Engineer: The target is ketosteroid isomerase from Actinomycetes: MTTPLQTLSSYNDALAAGDMDAFVALLAPEIVWHQPGSHPLSGDHTGPGAVLDLLGGFMTASAGTFQVRPTDAPRVNGDLVALPVEFSGAREGRADLAMAGTDLFRISGGLIREVWLFSADQDVENAFWA

The starting nanobody, numbered sequentially along its chain, is: QVQLVESGGGLVQAGGSLRLSCAVSGRTISKYTMGWFRQAPGKEREFVAGILWSGDSTYVADSAKGRFTISRDNAKNSVYLQMDSLKPEDTALYYCAAVRGFFGRNLQAVSGFDYWGQGTQVTVSS

Predicted complex (target, then binder):
């Protein structure tokens, strides 16, 4: 009954509210989250616990300033949904991050099953999170 | 509902120290990010220090770095701001703030926090 777009809308709402329980409820037990690049948090994060650890890592590294927000309407192809975003954050001793990206979600059965993140400038993002 | 009550403000000479307390009621603070903000007359409320919900990570504004330390005591359901080497420019009304959030909020911004105390006045004389 829940469409991929409805699931994504709930996901964006949970992120905007900072609602950890609502966010986790949208993740499939077998979720894989593909963080791009070659920084300490890059790589594949499997399961809801690992995804929470990843996002917690960004919050710790950015002293609570890391954010992601949609910048345009999502685009759908079957179970795949591509969402234009901007992600941002600040770290001591570094230029502030404000970067366009695309989040690609595989969503079925009302759950997010796989995510790939794409960054407009991977070298800048790698340096920011180093 | 989370209720926050600050205390420990007062008048202190430059170079002195104060310890602010924030007593939290209504909920345990173990799942909350806590922060201290301040507002000087004629200025916007600004971030001073924060402690993430885990209790292991703290962060402090540049203006207070090396001088202020935030801590929590879960047994007393309280958050503290130790302020050392106080300067006249630290004079402000200091607010405790709380939010039950982990990700998706700017936790150095006023808009990142849901619950606020009434504030406690700190006045630093030269």
């Amino acid at each position: 009954m829940t469409t991929p777009l409805q699931t994504l809308s709930s996901y964006n709402d949970a992120l905007a509210a900072g609602d950890m329980d609502a966010f986790v409820a949208l993740l499939a037990p077998e979720i894989v989250w593909h963080q791009p690049g070659s920084h300490p948090l890059s790589g594949d994060h499997t399961g809801p616990g690992a995804v929470l650890d990843l996002l917690g890592g960004f919050m710790t590294a950015s002293a609570g300033t890391f954010q992601v927000r949609p910048t345009d309407a999502p685009r759908v192809n079957g179970d795949l949904v591509a969402l234009p975003v901007e992600f941002s954050g600040a770290r001591e001793g570094r230029a502030d991050l404000a970067m366009a990206g695309t989040d690609l979600f595989r969503i079925s059965g009302g759950l997010i099953r796989e995510v790939w993140l794409f960054s407009a400038d991977q070298d800048v993002e790698n340096a920011f999170w180093a | 509902q989370v209720q926050l009550v600050e205390s420990g403000g007062g008048l202190v000479q430059a170079g002195g120290s104060l310890r602010l307390s924030c007593a939290v009621s209504g909920r345990t603070i173990s799942k909350y990010t806590m922060g201290w903000f301040r507002q000087a007359p004629g200025k916007e409320r600004e971030f001073v220090a924060g402690i993430l919900w885990s209790g292991d990570s703290t962060y402090v504004a540049d203006s207070a770095k090396g001088r202020f330390t935030i801590s929590r005591d879960n047994a007393k359901n309280s958050v503290y701001l130790q302020m050392d080497s106080l300067k006249p420019e630290d004079t402000a009304l200091y607010y405790c703030a709380a939010v039950r959030g982990f990700f998706g909020r700017n936790l150095q911004a006023v808009s990142g926090f849901d619950y606020w105390g009434q504030g406690t006045q700190v006045t630093v004389s030269s």

Analyst: All structures and binding outcomes here are computed predictions, not measurements.

Engineer: Imagine a binder differing only by V110P. How does its affinity compare?

Analyst: Predicted affinity is roughly unchanged, so the parent stays. Neither valine nor proline at this CDR3 position makes lasting contact with the target.

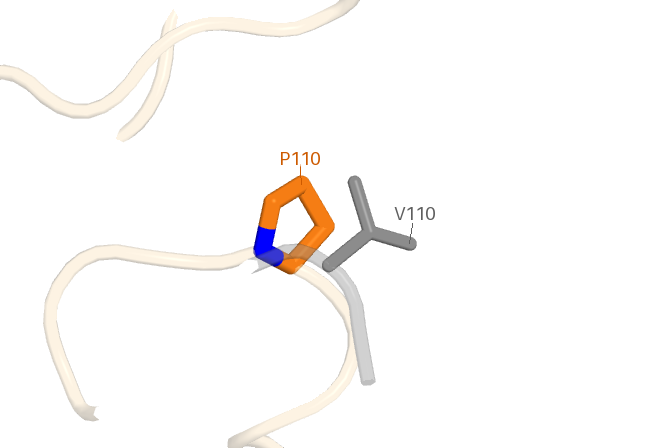
V110P, with no target residue near enough to draw; close-ups show old side chains gray, new ones orange and target residues blue. Here and below, any dashes link polar atoms that lie close in one sampled model; the text follows the consensus of the predictions, so the two can differ.

Engineer: Could Q108R boost binding?

Analyst: No, predicted binding falls sharply. In CDR3, Q108 hydrogen-bonds to the target's A63 backbone and rests against its T65. The mutant has no reliable pose, but the longer, charged arginine may be unable to reproduce that fit.

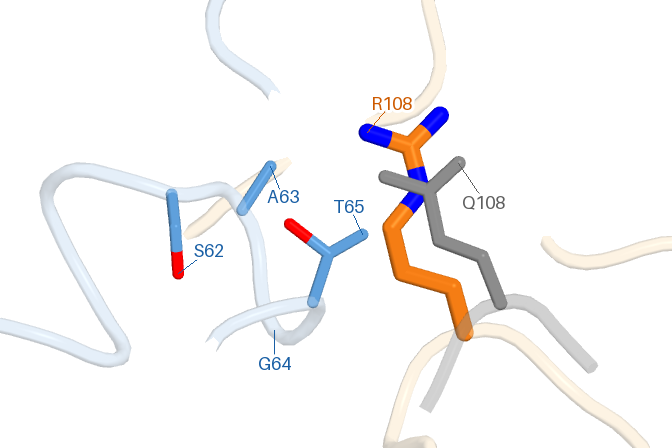
Q108R beside target S62, A63, G64 and T65.

Engineer: Is the combined effect of Y59K, F103V and N106T positive, negative or null?

Analyst: Strongly negative, as modelled. The parent's Y59, in CDR2, touches target A63, and its F103, in CDR3, sits against target L15, L55, M59 and F66. Binder N106 only grazes the surface. Lost hydrophobic packing is plausible, but the mutant's placement is uncertain and no substitution is isolated.

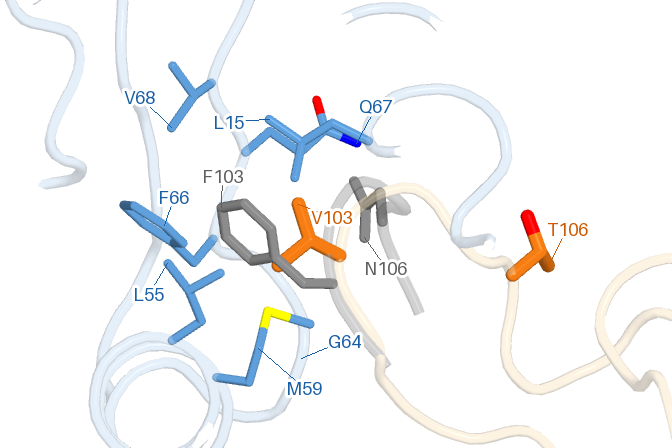
F103V and N106T with target L15, L55, M59, G64 and F66.

Engineer: Would F103I, R105Y and L107F make binding worse or better?

Analyst: Much worse, by prediction, with no dependable pose. Besides F103's packing, this risks R105's hydrogen bond to the target's A17 backbone and L107's fit against target M59 and G64. Any of these CDR3 changes could be responsible.

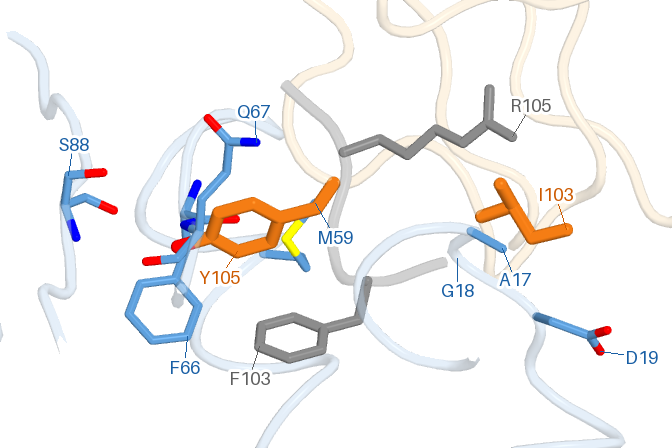
F103I and R105Y, laid onto the parent's pose, near target A17, G18, M59 and F66.

Engineer: Is a mutant with S57G, G101N and F102V worth synthesizing for tighter binding?

Analyst: No, the prediction is that it probably binds worse. Binder S57 and G101 only brush the target, whereas F102 in CDR3 lies against target M20, L52 and L55. Valine may be too small for that hydrophobic patch, though no trustworthy pose confirms it.

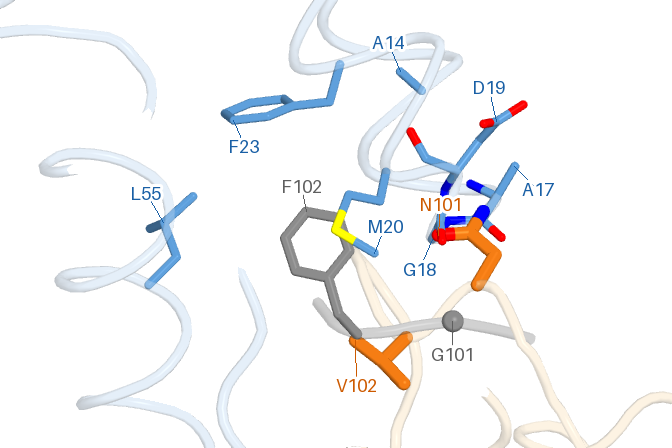
F102V and G101N, laid onto the parent's pose, near target G18, M20 and L55.

Engineer: Suppose only L107I changes. How does affinity compare?

Analyst: Predicted affinity is lower. L107 packs against target M59 and G64 and shares a backbone hydrogen bond with that glycine. The mutant's pose is unresolved, but isoleucine branches closer to the backbone and may disturb this arrangement.

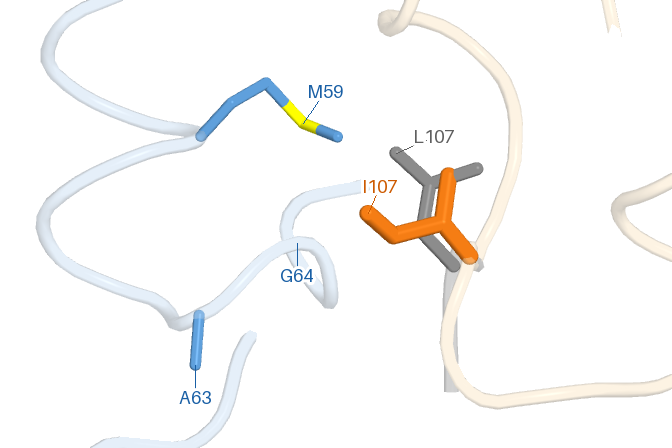
L107I beside target M59, A63 and G64.

Engineer: Could F103L, G104N and A109E strengthen binding?

Analyst: Yes, predicted binding improves greatly, and this becomes the parent. Residue 103 keeps target L15 but trades L55, M59 and F66 for G18, D19, M20 and F23. Where glycine hardly touched, N104 packs against target L15 and hydrogen-bonds to the backbones of L15 and V68, while its own backbone bonds to target Q67. Position 109 makes no steady contact either way. The repacking and new hydrogen bonds may both help, but their contributions cannot be separated.

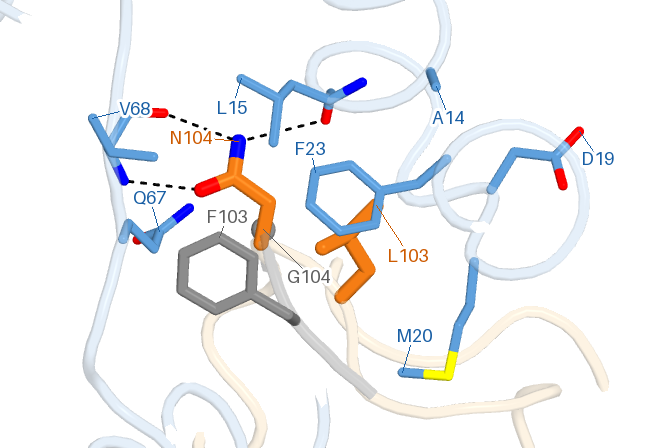
F103L and G104N among target L15, M20, F23, Q67 and V68.

Engineer: Do W53Y, V110P and G112A have a positive, negative or null effect?

Analyst: Positive in the prediction, so all three carry forward. In CDR2, tyrosine keeps tryptophan's contact with target M20 but loses target L52. The binder's own L52 moves from target T60 to G56, and framework D62 meets target E92. Positions 110 and 112 stay off the interface. The contacts suggest subtle resettling without identifying a cause.

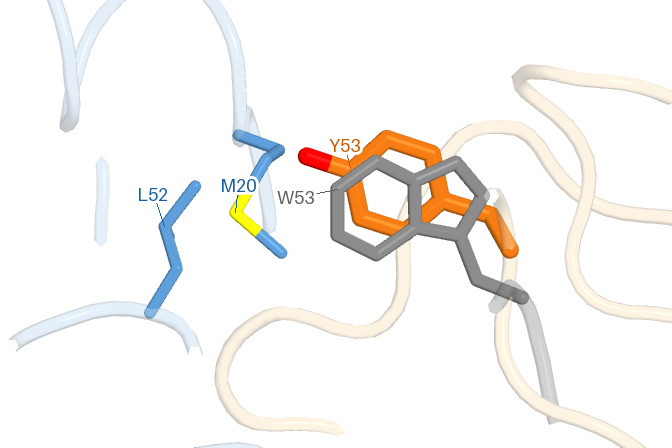
W53Y beside target M20 and L52.

Engineer: Hypothetically, is binding better or worse with S111D?

Analyst: Neither, as computed, so serine stays. Neither side chain at this CDR3 position steadily engages the target, which may be why the added charge matters little.

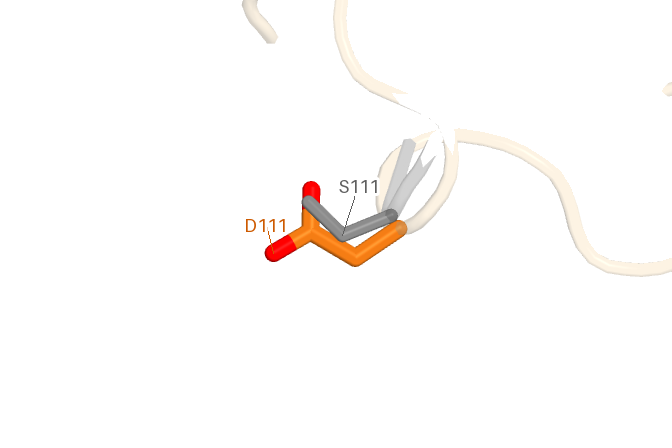
S111D, with no target residue close enough to show.

Engineer: Is combining L52Y, Y53R and N104Y worthwhile for tighter binding?

Analyst: No, it is expected to bind far worse. The parent's L52 contacts target G56 and M59, and its Y53 contacts target M20. Tyrosine at 104 adds bulk and removes the amide that bonds to the target backbone. That could be costly, but without a reliable pose the CDR2 changes remain suspects too.

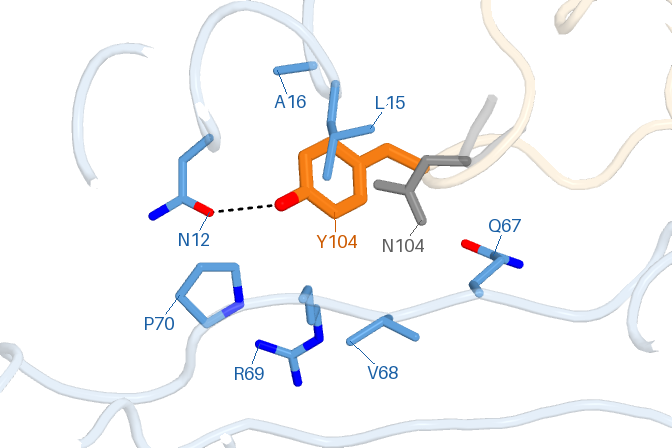
N104Y near target L15, A16, Q67 and V68.

Engineer: Picture the parent with just L107Y. Where does affinity land?

Analyst: Far lower, by prediction. Tyrosine keeps target M59 and the backbone bond to target G64, but no longer packs against that glycine. Binder F102 loses target G56 and M59, and L103 loses target G18. New contacts, including a salt bridge from binder K31 to target D21, apparently fail to compensate. With isoleucine also unfavorable, this site seems to suit leucine's shape.

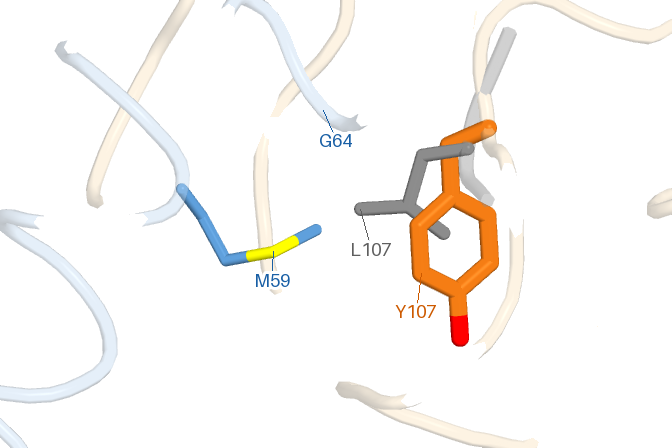
L107Y against target M59 and G64.

Engineer: Could L52F, N104D and R105A improve binding?

Analyst: No, modelled binding drops steeply and the pose shifts. F52 lies against target D53, G56 and G57, while the hydrogen bonds from binder positions 104 and 105 vanish. Unlike the residues they replace, aspartate and alanine lack side-chain donors for backbone carbonyls, which may contribute. Salt bridges from binder K65 to target E92 and binder R100 to target D21 also disappear.

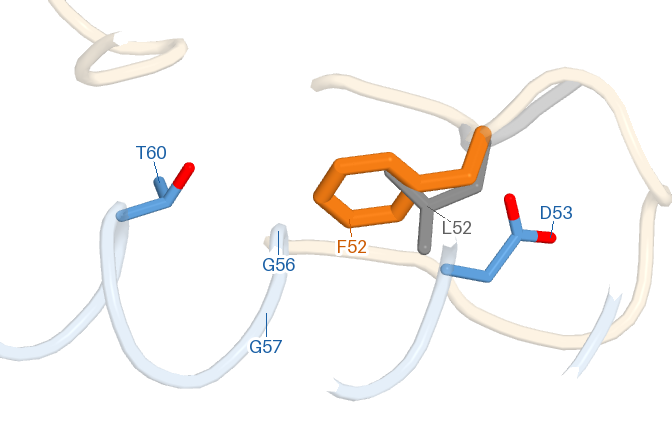
L52F, with the parent laid onto the new pose, near target D53, G56, G57 and T60.

Engineer: Is S57G alone positive, negative or null?

Analyst: Its predicted effect is positive, making this the parent. Both residues merely skim target T60, and binder Y53 loses target M20, so contacts don't explain the gain. Glycine might ease the CDR2 backbone's shape, a benefit perhaps masked earlier by G101N and F102V or absent in that parent.

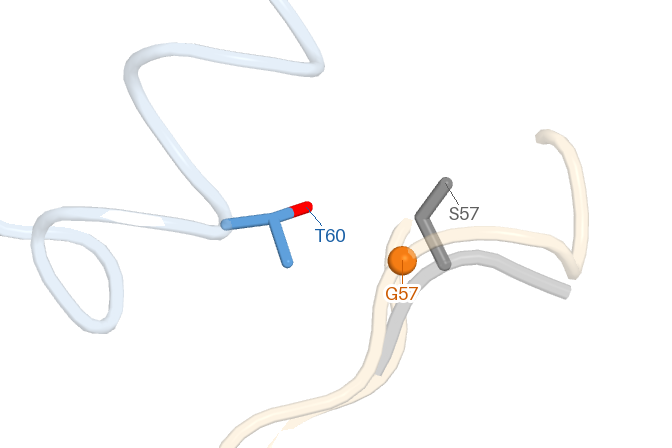
S57G near target T60.

Engineer: Would G101L, R105V and N106D help or hurt?

Analyst: They hurt predicted binding badly. L101 gains packing against target G18, but V105 loses the bond to target A17 and D106 loses asparagine's contact with target T65. Binder F102 also leaves target G56 and M59 and meets G18. The losses across CDR3 seem to outweigh the gains.

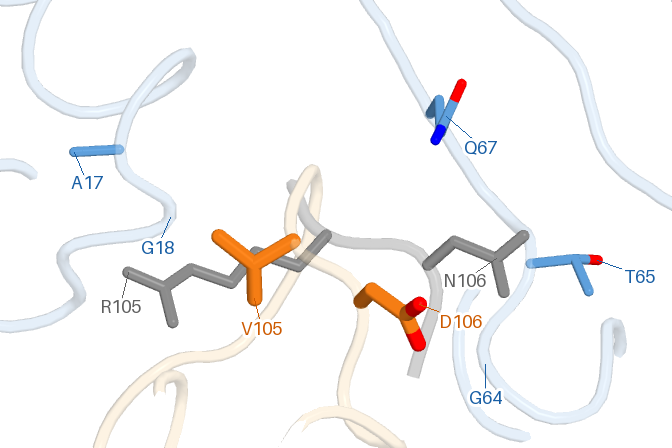
R105V and N106D near target A17, G18, G64 and T65.

Engineer: For tighter binding, is R100M with L103I and R105K worth making?

Analyst: No, expected binding is much weaker. Neutral methionine cannot keep R100's salt bridge to target D21. K105 touches target G18 but loses the A17 bond, and binder N104 loses its bond to target Q67. I103 retains leucine's partners, so the polar losses are the likelier explanation, though none is isolated.

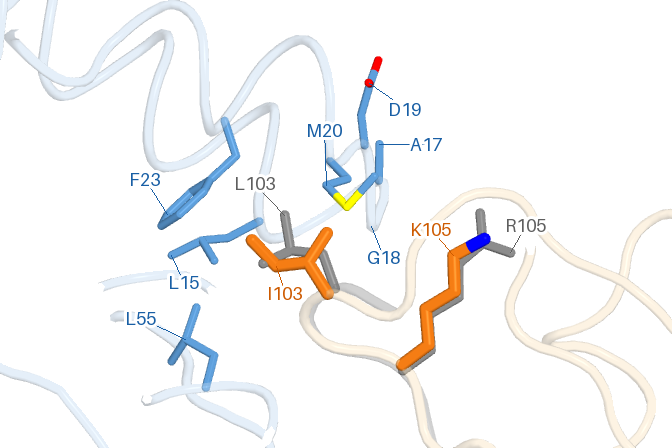
L103I and R105K among target L15, A17, G18, M20 and F23.

Engineer: Which design comes out best overall?

Analyst: The one carrying W53Y, S57G, F103L, G104N, A109E, V110P and G112A, which is predicted to bind far better than the start, with a confidently modelled interface.

Its sequence is: QVQLVESGGGLVQAGGSLRLSCAVSGRTISKYTMGWFRQAPGKEREFVAGILYSGDGTYVADSAKGRFTISRDNAKNSVYLQMDSLKPEDTALYYCAAVRGFLNRNLQEPSAFDYWGQGTQVTVSS

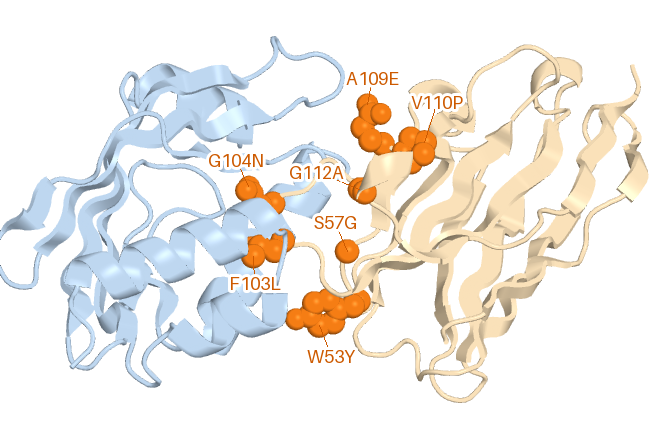
The final complex, with the target pale blue, the binder pale orange and substituted side chains as orange spheres.

Engineer: What does this target want from a binder?

Analyst: The predictions favor a CDR3 that combines hydrophobic packing with hydrogen bonds to the target backbone. Aromatic F102 covers target M20, L55, G56 and M59, L103 meets target L15, M20 and F23, and L107 fits target M59 and G64. The preferred donors are N104 for target L15 and V68, R105 for target A17, and Q108 for target A63.

Around these, positively charged R100 and K65 pair with target D21 and E92. In the binder's CDR2, L52 and Y59 add packing, and glycine is favored at 57. The predictions argue directly against isoleucine or tyrosine at 107 and arginine at 108. Less directly, combined substitutions warn against shrinking 102 or 103 to valine, or giving up the donors at 104 and 105 and the charge at 100.